Side-chain swaps in a minibinder against a helix-turn-helix conjugative transposon-like domain-containing protein

The target is a helix-turn-helix conjugative transposon-like domain-containing protein.

Target sequence: MKRRKYKYRELLPLAVSDAAQAGDTDAVEQVLRYYEGYINKLCTRTVYDESGCPHACLDEYMKSRLENKLIRAILGVN

Starting binder sequence: SIEEKILDILEKLMGEETDPITALAIIKILEKLLKSGGKNSSYSISIISIYIYIFKELLKEVFELEEEIQ

In silico complex, binder last:
Amino acid sequence: MKRRKYKYRELLPLAVSDAAQAGDTDAVEQVLRYYEGYINKLCTRTVYDESGCPHACLDEYMKSRLENKLIRAILGVN
Amino acid sequence: SIEEKILDILEKLMGEETDPITALAIIKILEKLLKSGGKNSSYSISIISIYIYIFKELLKEVFELEEEIQ
């Protein structure tokens, strides 16, 4: 296991982006995993429980929308 | 280097709690910095441009979803 956590500085190679655009499912999966942390951050909402206490909650509908947008954006990059 | 500065800012956006309006403004500034750079490490700039484009598209979707919630 690497000591570094999966860091945003590790950029996705152009070859992976090109392969995802060509429909390579392994490449598409790599792209989704690469951006998953950012998508999760964008989809985290504050939800208040019955006592009024705030909680961070992942919005699954929003996550699905962003994953679909990511795929559409990848296909349109070239 | 300008490339490292851009990557540091992007990591900050991804790792910190930054509201979508501020994040989009920062992304637009980074986009302008890439354009004004003129001279290139063309491989690195190509990768960073795709990264910025993807982040911008994701932020735009967030804004569209916020409009739908109303």
């Amino acid at each position: 296991m690497k000591r570094r956590k999966y860091k945003y500085r590790e950029l996705l190679p152009l070859a992976v982006s090109d392969a995802a655009q060509a429909g390579d499912t392994d490449a598409v999966e790599q792209v989704l995993r690469y951006y998953e942390g950012y998508i999760n951050k964008l989809c985290t909402r504050t939800v208040y429980d019955e006592s009024g206490c705030p909680h961070a909650c992942l919005d699954e509908y929003m996550k699905s929308r962003l994953e679909n947008k990511l795929i559409r954006a990848i296909l349109g990059v070239n | 280097s300008i490339e490292e500065k851009i990557l540091d800012i992007l990591e900050k956006l991804m790792g910190e709690e930054t509201d979508p309006i501020t994040a989009l403004a920062i992304i637009k500034i980074l986009e302008k910095l890439l354009k004004s750079g003129g001279k290139n490490s063309s491989y690195s700039i190509s990768i960073i441009s795709i990264y910025i484009y993807i982040f911008k598209e994701l932020l735009k979707e967030v804004f569209e979803l916020e409009e739908e919630i109303q």

All structures here are computed, and every effect on binding is a prediction drawn from them, not a measurement.

The first mutant makes the swap S46->R in helix 3 of the starting binder, and computed binding drops sharply. Serine rests against target L14, whereas the mutant cannot be placed reliably on the target, so its contacts offer no explanation. The starting design remains the template, the best design so far and the parent of the next mutant.

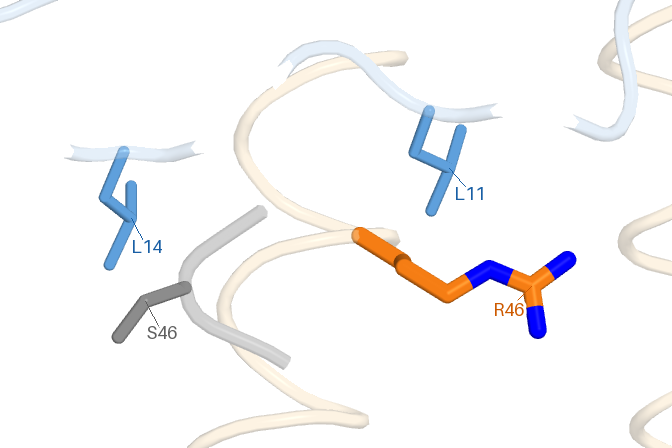
S46->R overlaid on the template's pose near target L11 and L14, with the old side chain gray, the new one orange and target residues blue. Each close-up shows one of several predicted models, with close polar atoms joined by dashes; the text counts only contacts that most of the models share.

Combining M14->R in helix 1 with Y51->V in helix 3 is expected to hurt greatly. In the template, binder M14 touches target Y38, and binder Y51 lies against target L11, Y34 and Y35. The mutant has no dependable bound arrangement. Adding charge and removing bulk beside these tyrosines could each contribute, and neither swap is kept.

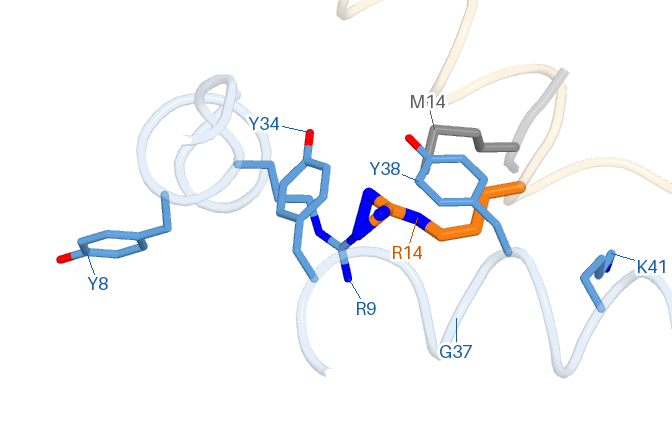
M14->R with target Y8, R9, Y34, Y38 and K41.

With Y51->R, computed binding is essentially unchanged. Arginine replaces the ring's packing with hydrogen bonds to target Y34 and the backbone of target Y8, while binder S46 loses touch with target L14. Polar bonds appear able to stand in for aromatic contact here. The template stays as it is.

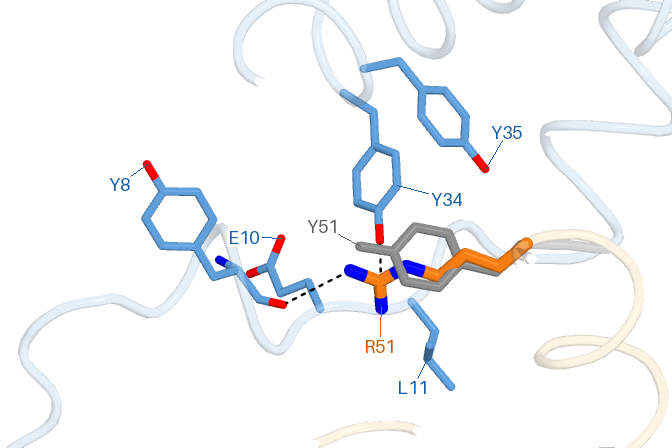
Y51->R with target Y8, L11, Y34 and Y35.

The helix 3 mutant F55->L outperforms the template in silico. Phenylalanine contacts target Y35 and Y38, and leucine keeps only Y38. The contacts alone do not explain the gain, although a smaller hydrophobic side chain may fit more easily beside these rings. This mutant becomes the template.

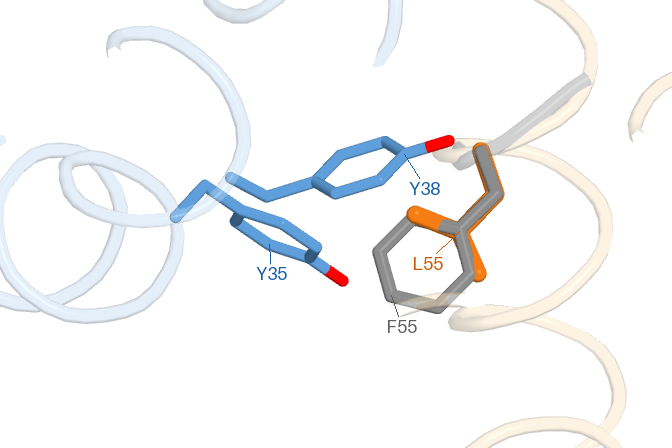
F55->L with target Y35 and Y38.

Together, I48->A, L58->H, V62->F and L65->R send computed binding far down and are discarded. Binder I48 has no persistent partner, but the others form a hydrophobic stripe along helix 3: L58 meets target Y38, L66 and L70; V62 meets target L42, M62 and L66; and L65 meets target Y61, M62 and R65. No credible complex emerges, plausibly because polarity, bulk and charge disrupt that stripe.

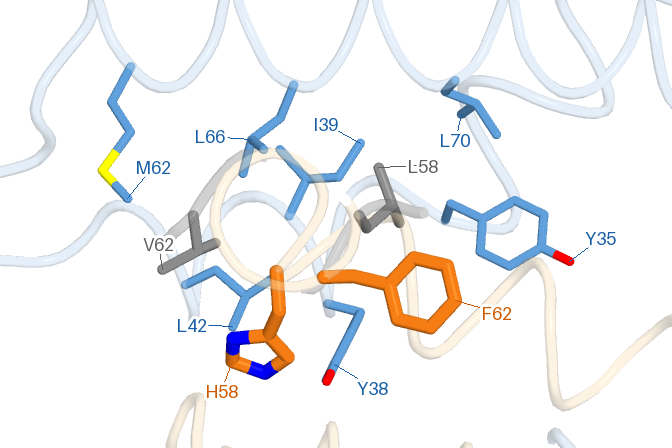
L58->H and V62->F overlaid on the template's pose, with target Y38, L42, M62, L66 and L70.

The loop swap E16->Q is expected neither to help nor to hurt. Both residues hydrogen-bond to target K41 through their own backbone, which probably makes the side-chain charge unimportant. Binder M14 gains contact with target Y35, but the swap is not carried forward.

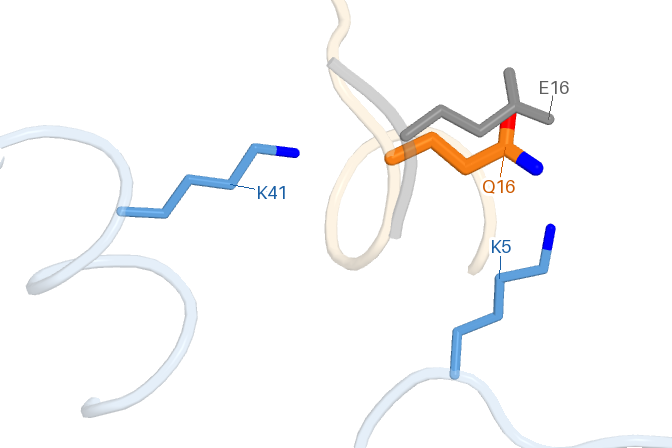
E16->Q with target K5 and K41.

A mutant pairing I54->Q with E61->L underperforms badly in silico. Binder I54 sits among target Y35, L70, A73 and I74, while binder E61 forms a salt bridge with target R65 and lies along target L66 and K69. The mutant finds no trustworthy position on the target. Either lost hydrophobic packing or the missing charge pair could be responsible, and the template is retained.

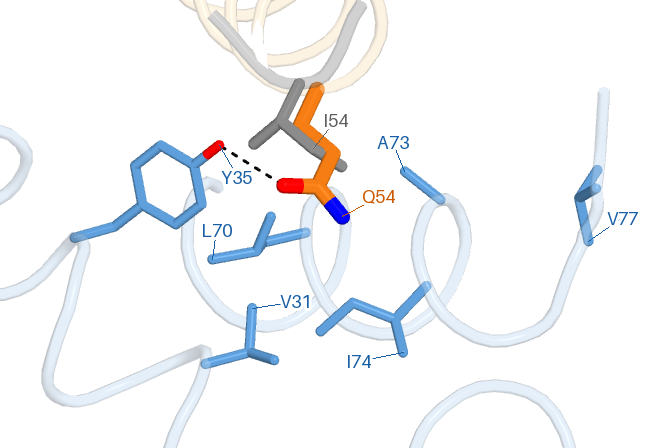
I54->Q with target Y35, L70, A73 and I74.

Computed binding goes up with S44->V and Y51->K, and both helix 3 swaps enter the template. Position 44 makes no lasting target contact before or after. Lysine gives up the tyrosine's contacts with target L11 and Y35, but both leans on and hydrogen-bonds to target Y34, as suits a long chain with a polar tip. Binder L13 and M14 gain target Y38 and Y35, respectively, and binder I54 loses target A73. Neither swap is isolated, so the credit cannot be divided.

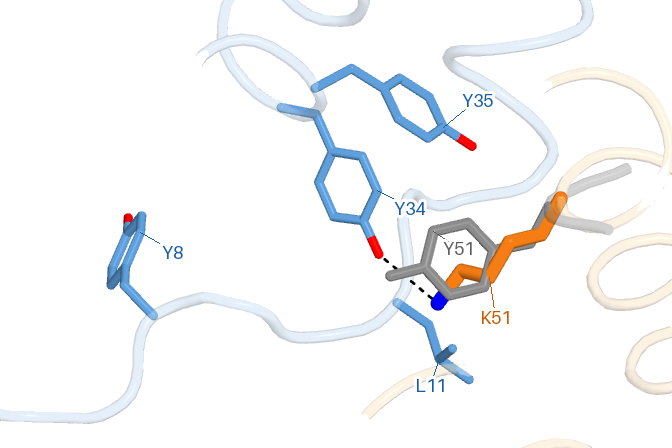
Y51->K with target Y8, L11, Y34 and Y35.

The mutant carrying L13->V, I47->Q and I54->H outperforms the template by a wide margin in silico and replaces it. In helix 1, the shorter V13 only grazes target Y38. Binder Q47 preserves the contacts with target L11 and L14 and adds a hydrogen bond to the backbone of target L12. Binder H54 likewise stays against target Y35 and L70 while adding a hydrogen bond to Y35.

Elsewhere, binder D8 pairs with target R9, and binder I48 and I50 reach target L11 and S17, respectively. Binder M14 loses target Y35, and binder L58 loses target L70. A reasonable inference is that the set succeeds by adding hydrogen bonds while preserving most of the packing.

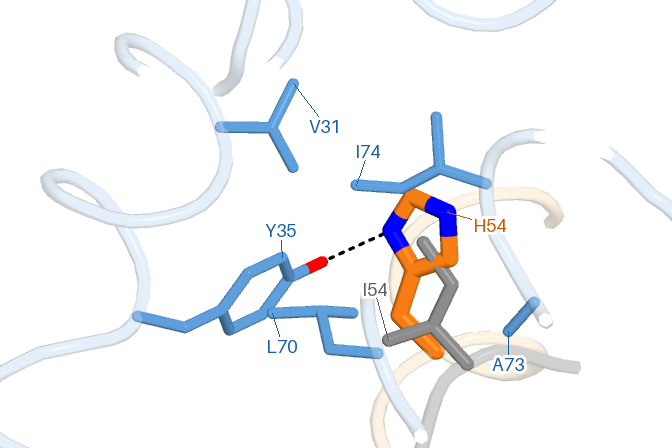
I54->H with target V31, Y35, L70, A73 and I74.

The combination of Y43->D, S46->R, E57->H and I69->R, all in helix 3, is expected to help and is carried forward. Binder D43 still touches target L14 but lacks the tyrosine's hydrogen bond to its backbone. Binder R46 keeps target L14 and adds a salt bridge to target D18, and binder R69, at a previously unengaged position, pairs with target D59. Binder H57 stays against target K69 and A73, giving up the salt bridge to K69.

Binder Y53 also gains a hydrogen bond to the backbone of target A73, binder H54 and L58 gain target I74 and Y35, respectively, and binder V62 loses target M62. The new charge pairs at both ends of the helix may outweigh the losses. Because S46->R alone is strongly unfavorable in the starting design, its effect seems to depend on the surrounding sequence.

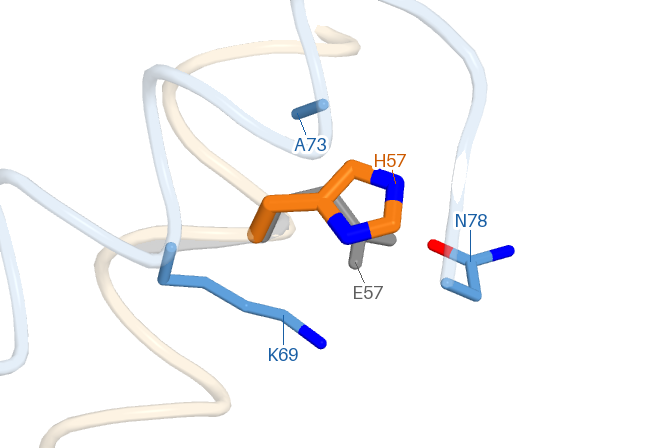
E57->H with target K69, A73 and N78.

With H54->S and L59->M, computed binding goes down, and the template stands. Serine still touches target Y35 but loses the hydrogen bond to it, along with target L70 and I74. Methionine exchanges the leucine's hold on target L42 for a glancing contact with target Y38. Binder G15 loses its backbone hydrogen bond to target K41, and binder K51 and L55 lose packing against target Y34 and Y35, respectively. Both swaps may leave hydrophobic surface less well covered.

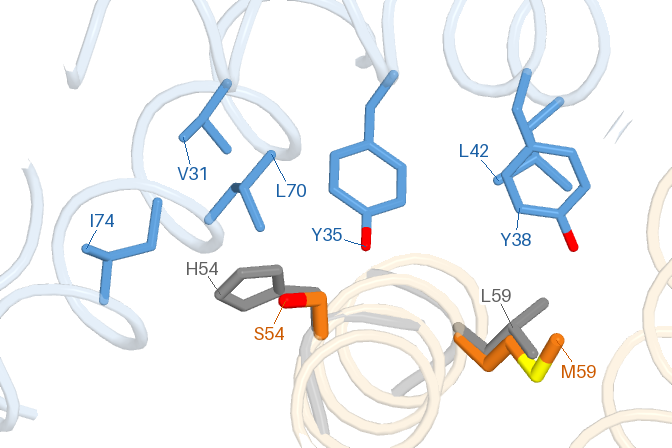
H54->S and L59->M with target Y35, Y38, L42, L70 and I74.

The A23->M, L59->F and E61->R mutant underperforms in silico and is set aside. Position 23, in helix 2, remains at the fringe of the interface, and binder F59 lies against target Y38 instead of L42. Binder R61 keeps its packing but replaces a salt bridge with positive charge near target R65, K69 and R72, which is probably repulsive. Backbone bonding to target K41 shifts from binder G15 to M14 and E16. Binder K51 and L55 again lose tyrosine packing, although K51 gains a bond to the backbone of target E10.

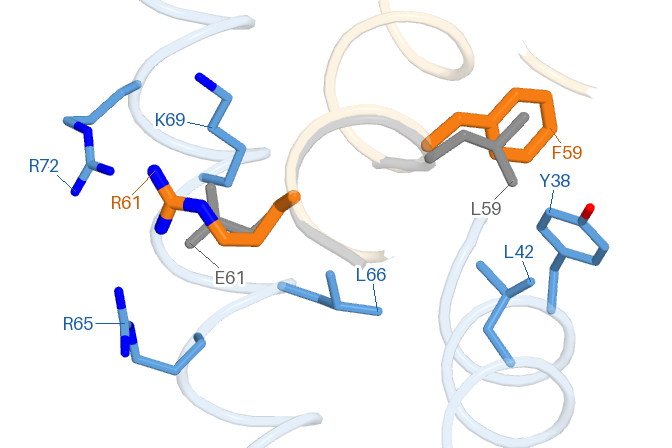
E61->R and L59->F with target Y38, L42, R65, K69 and R72.

Introducing T18->Y, P20->V, Y53->Q and E68->D lowers computed binding steeply, and none is kept. No new residue holds a stable target contact. Binder T18 and P20 only skim target K41 and L42 in the template, so the costlier losses are probably binder Y53's packing and hydrogen bond at target A73 and binder E68's salt bridge with target R65. Aspartate keeps the charge but may be too short. Binder E61 and L65 also lose packing against target R65 and Y61, respectively.

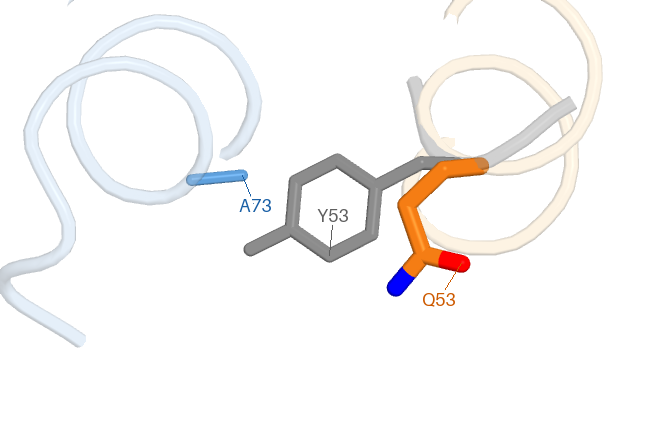
Y53->Q with target A73.

The single swap I48->V performs on a par with the template in silico and is not adopted. Both branched side chains touch target L11, suggesting that isoleucine's extra carbon adds little.

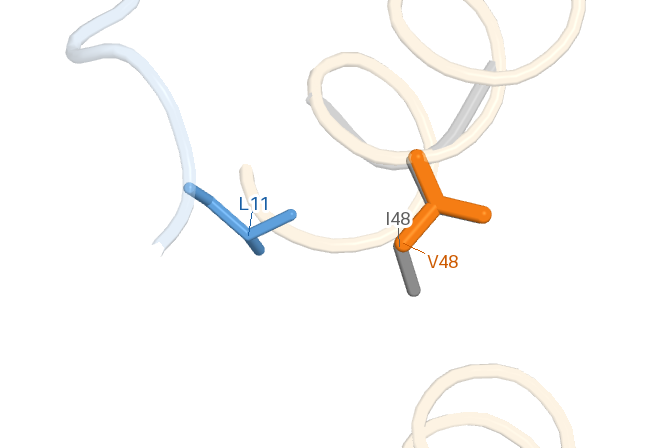
I48->V with target L11.

On its own, L59->S is expected to hurt, so leucine stays. The small polar serine loses target L42 and finds no other partner. Backbone bonding to target K41 moves from binder G15 to M14 and E16, binder K51 and L55 lose packing against target Y34 and Y35, and binder L58 gains target Y38. The same losses accompany methionine and phenylalanine at position 59, which suggests that contact with target L42 helps seat the neighboring interface.

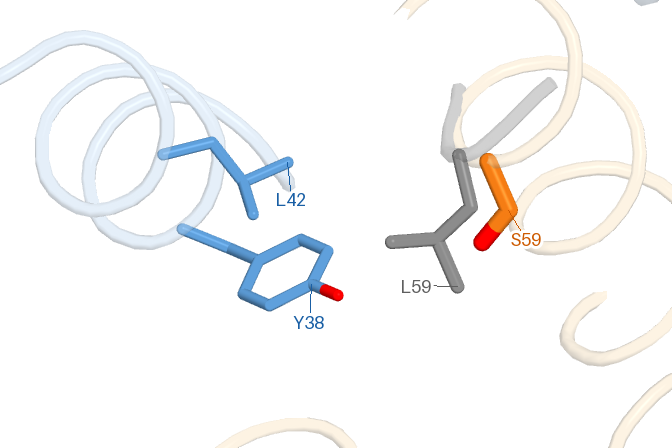
L59->S with target Y38 and L42.

Computed binding holds roughly steady with E11->R, D43->S, Y53->T and L59->I. Binder E11 is only in light contact with target R9, whereas R11 forms a salt bridge with target E10. Binder E3 and E4 also settle against target Y8, with E4 reaching target K7. In exchange, binder S43 loosens from target L14, T53 loses target A73, and I59 merely brushes target Y38 and L42. Binder D8, I50 and H54 lose target R9, S17 and I74, respectively. Gains on helix 1 may offset these losses, and the template is unchanged.

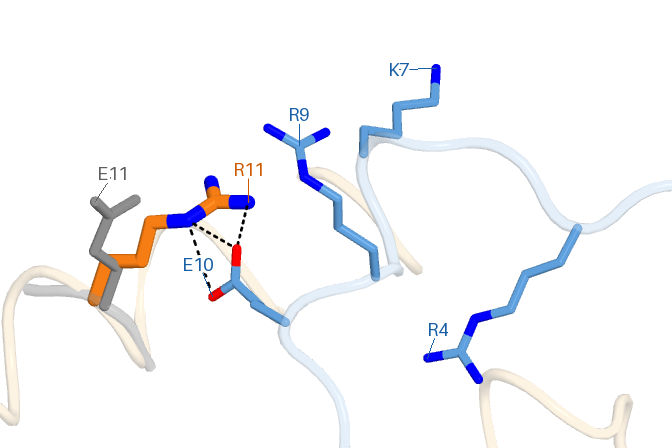
E11->R with target R4, K7, R9 and E10.

The L58->Y mutant underperforms severely in silico and is dropped. Leucine nestles among target Y35, I39 and L66, while the tyrosine version yields no reliable complex. A large, hydroxyl-bearing ring probably does not fit this hydrophobic site.

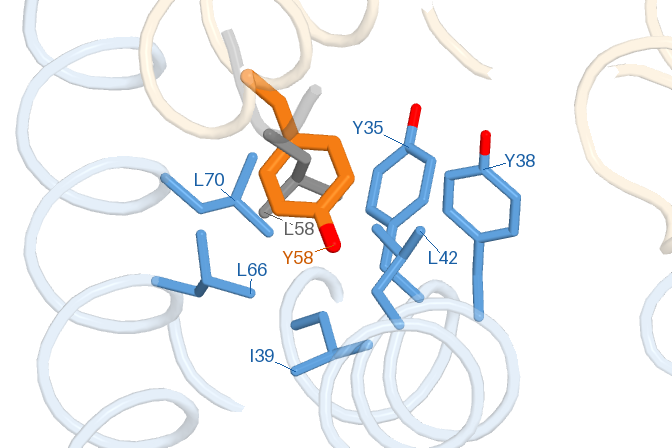
L58->Y with target Y35, I39, L66 and L70.

At the same position, L58->I leaves computed binding about level and is not taken up. Isoleucine keeps target Y35 and I39 and trades target L66 for L70, while binder V62 shifts from target L42 to M62. The site appears to accept different branching when size and aliphatic character are preserved.

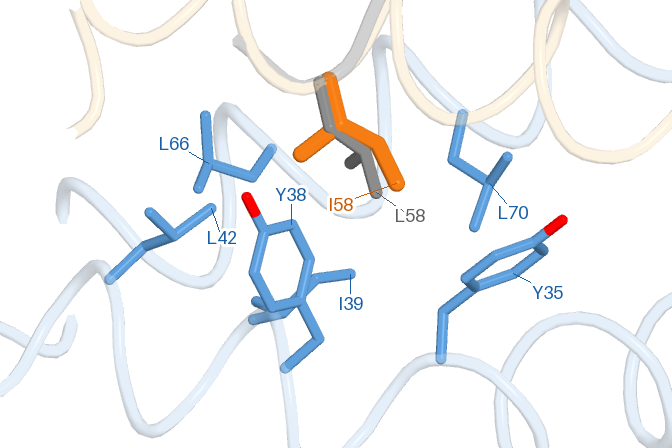
L58->I with target Y35, I39, L42, L66 and L70.

The best design overall carries L13->V, Y43->D, S44->V, S46->R, I47->Q, Y51->K, I54->H, F55->L, E57->H and I69->R. It far outperforms the starting binder in silico, and its interface is predicted with confidence.

Final binder sequence: SIEEKILDILEKVMGEETDPITALAIIKILEKLLKSGGKNSSDVIRQISIKIYHLKHLLKEVFELEEERQ

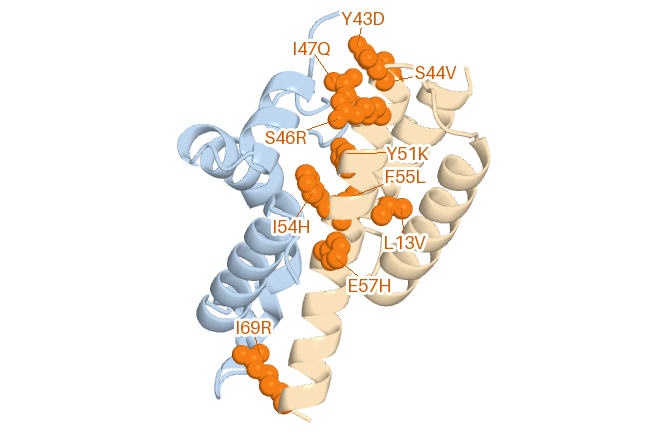
The final complex, with the target pale blue, the binder pale orange and side chains that differ from the start shown as orange spheres.

The predictions favor a binder whose helix 3 carries most of the interface, with a center of medium-sized aliphatic side chains. These are leucine at 55 against target Y35 and Y38, leucine or isoleucine at 58 against target Y35 and I39, and leucine at 59 against target L42, with binder V62 and L65 extending the stripe. Alongside, they favor residues that both pack and hydrogen-bond: binder Q47 at the target's L11 to L14 stretch, K51 at target Y34, Y53 at target A73 and H54 at target Y35. Around the edges they favor complementary charge, with binder E61 and E68 facing target R65, D8 facing target R9, R69 facing target D59 and, in a suitable sequence context, R46 facing target D18. These polar preferences rest mostly on combined swaps or on contacts alone, so they are less certain individually.

Conservative swaps at binder positions 16 and 48 make little predicted difference. The predictions argue against tyrosine at 58 and serine at 59 and, more tentatively, against a very small side chain at 54, positive charge at 61 and a shortened acid at 68.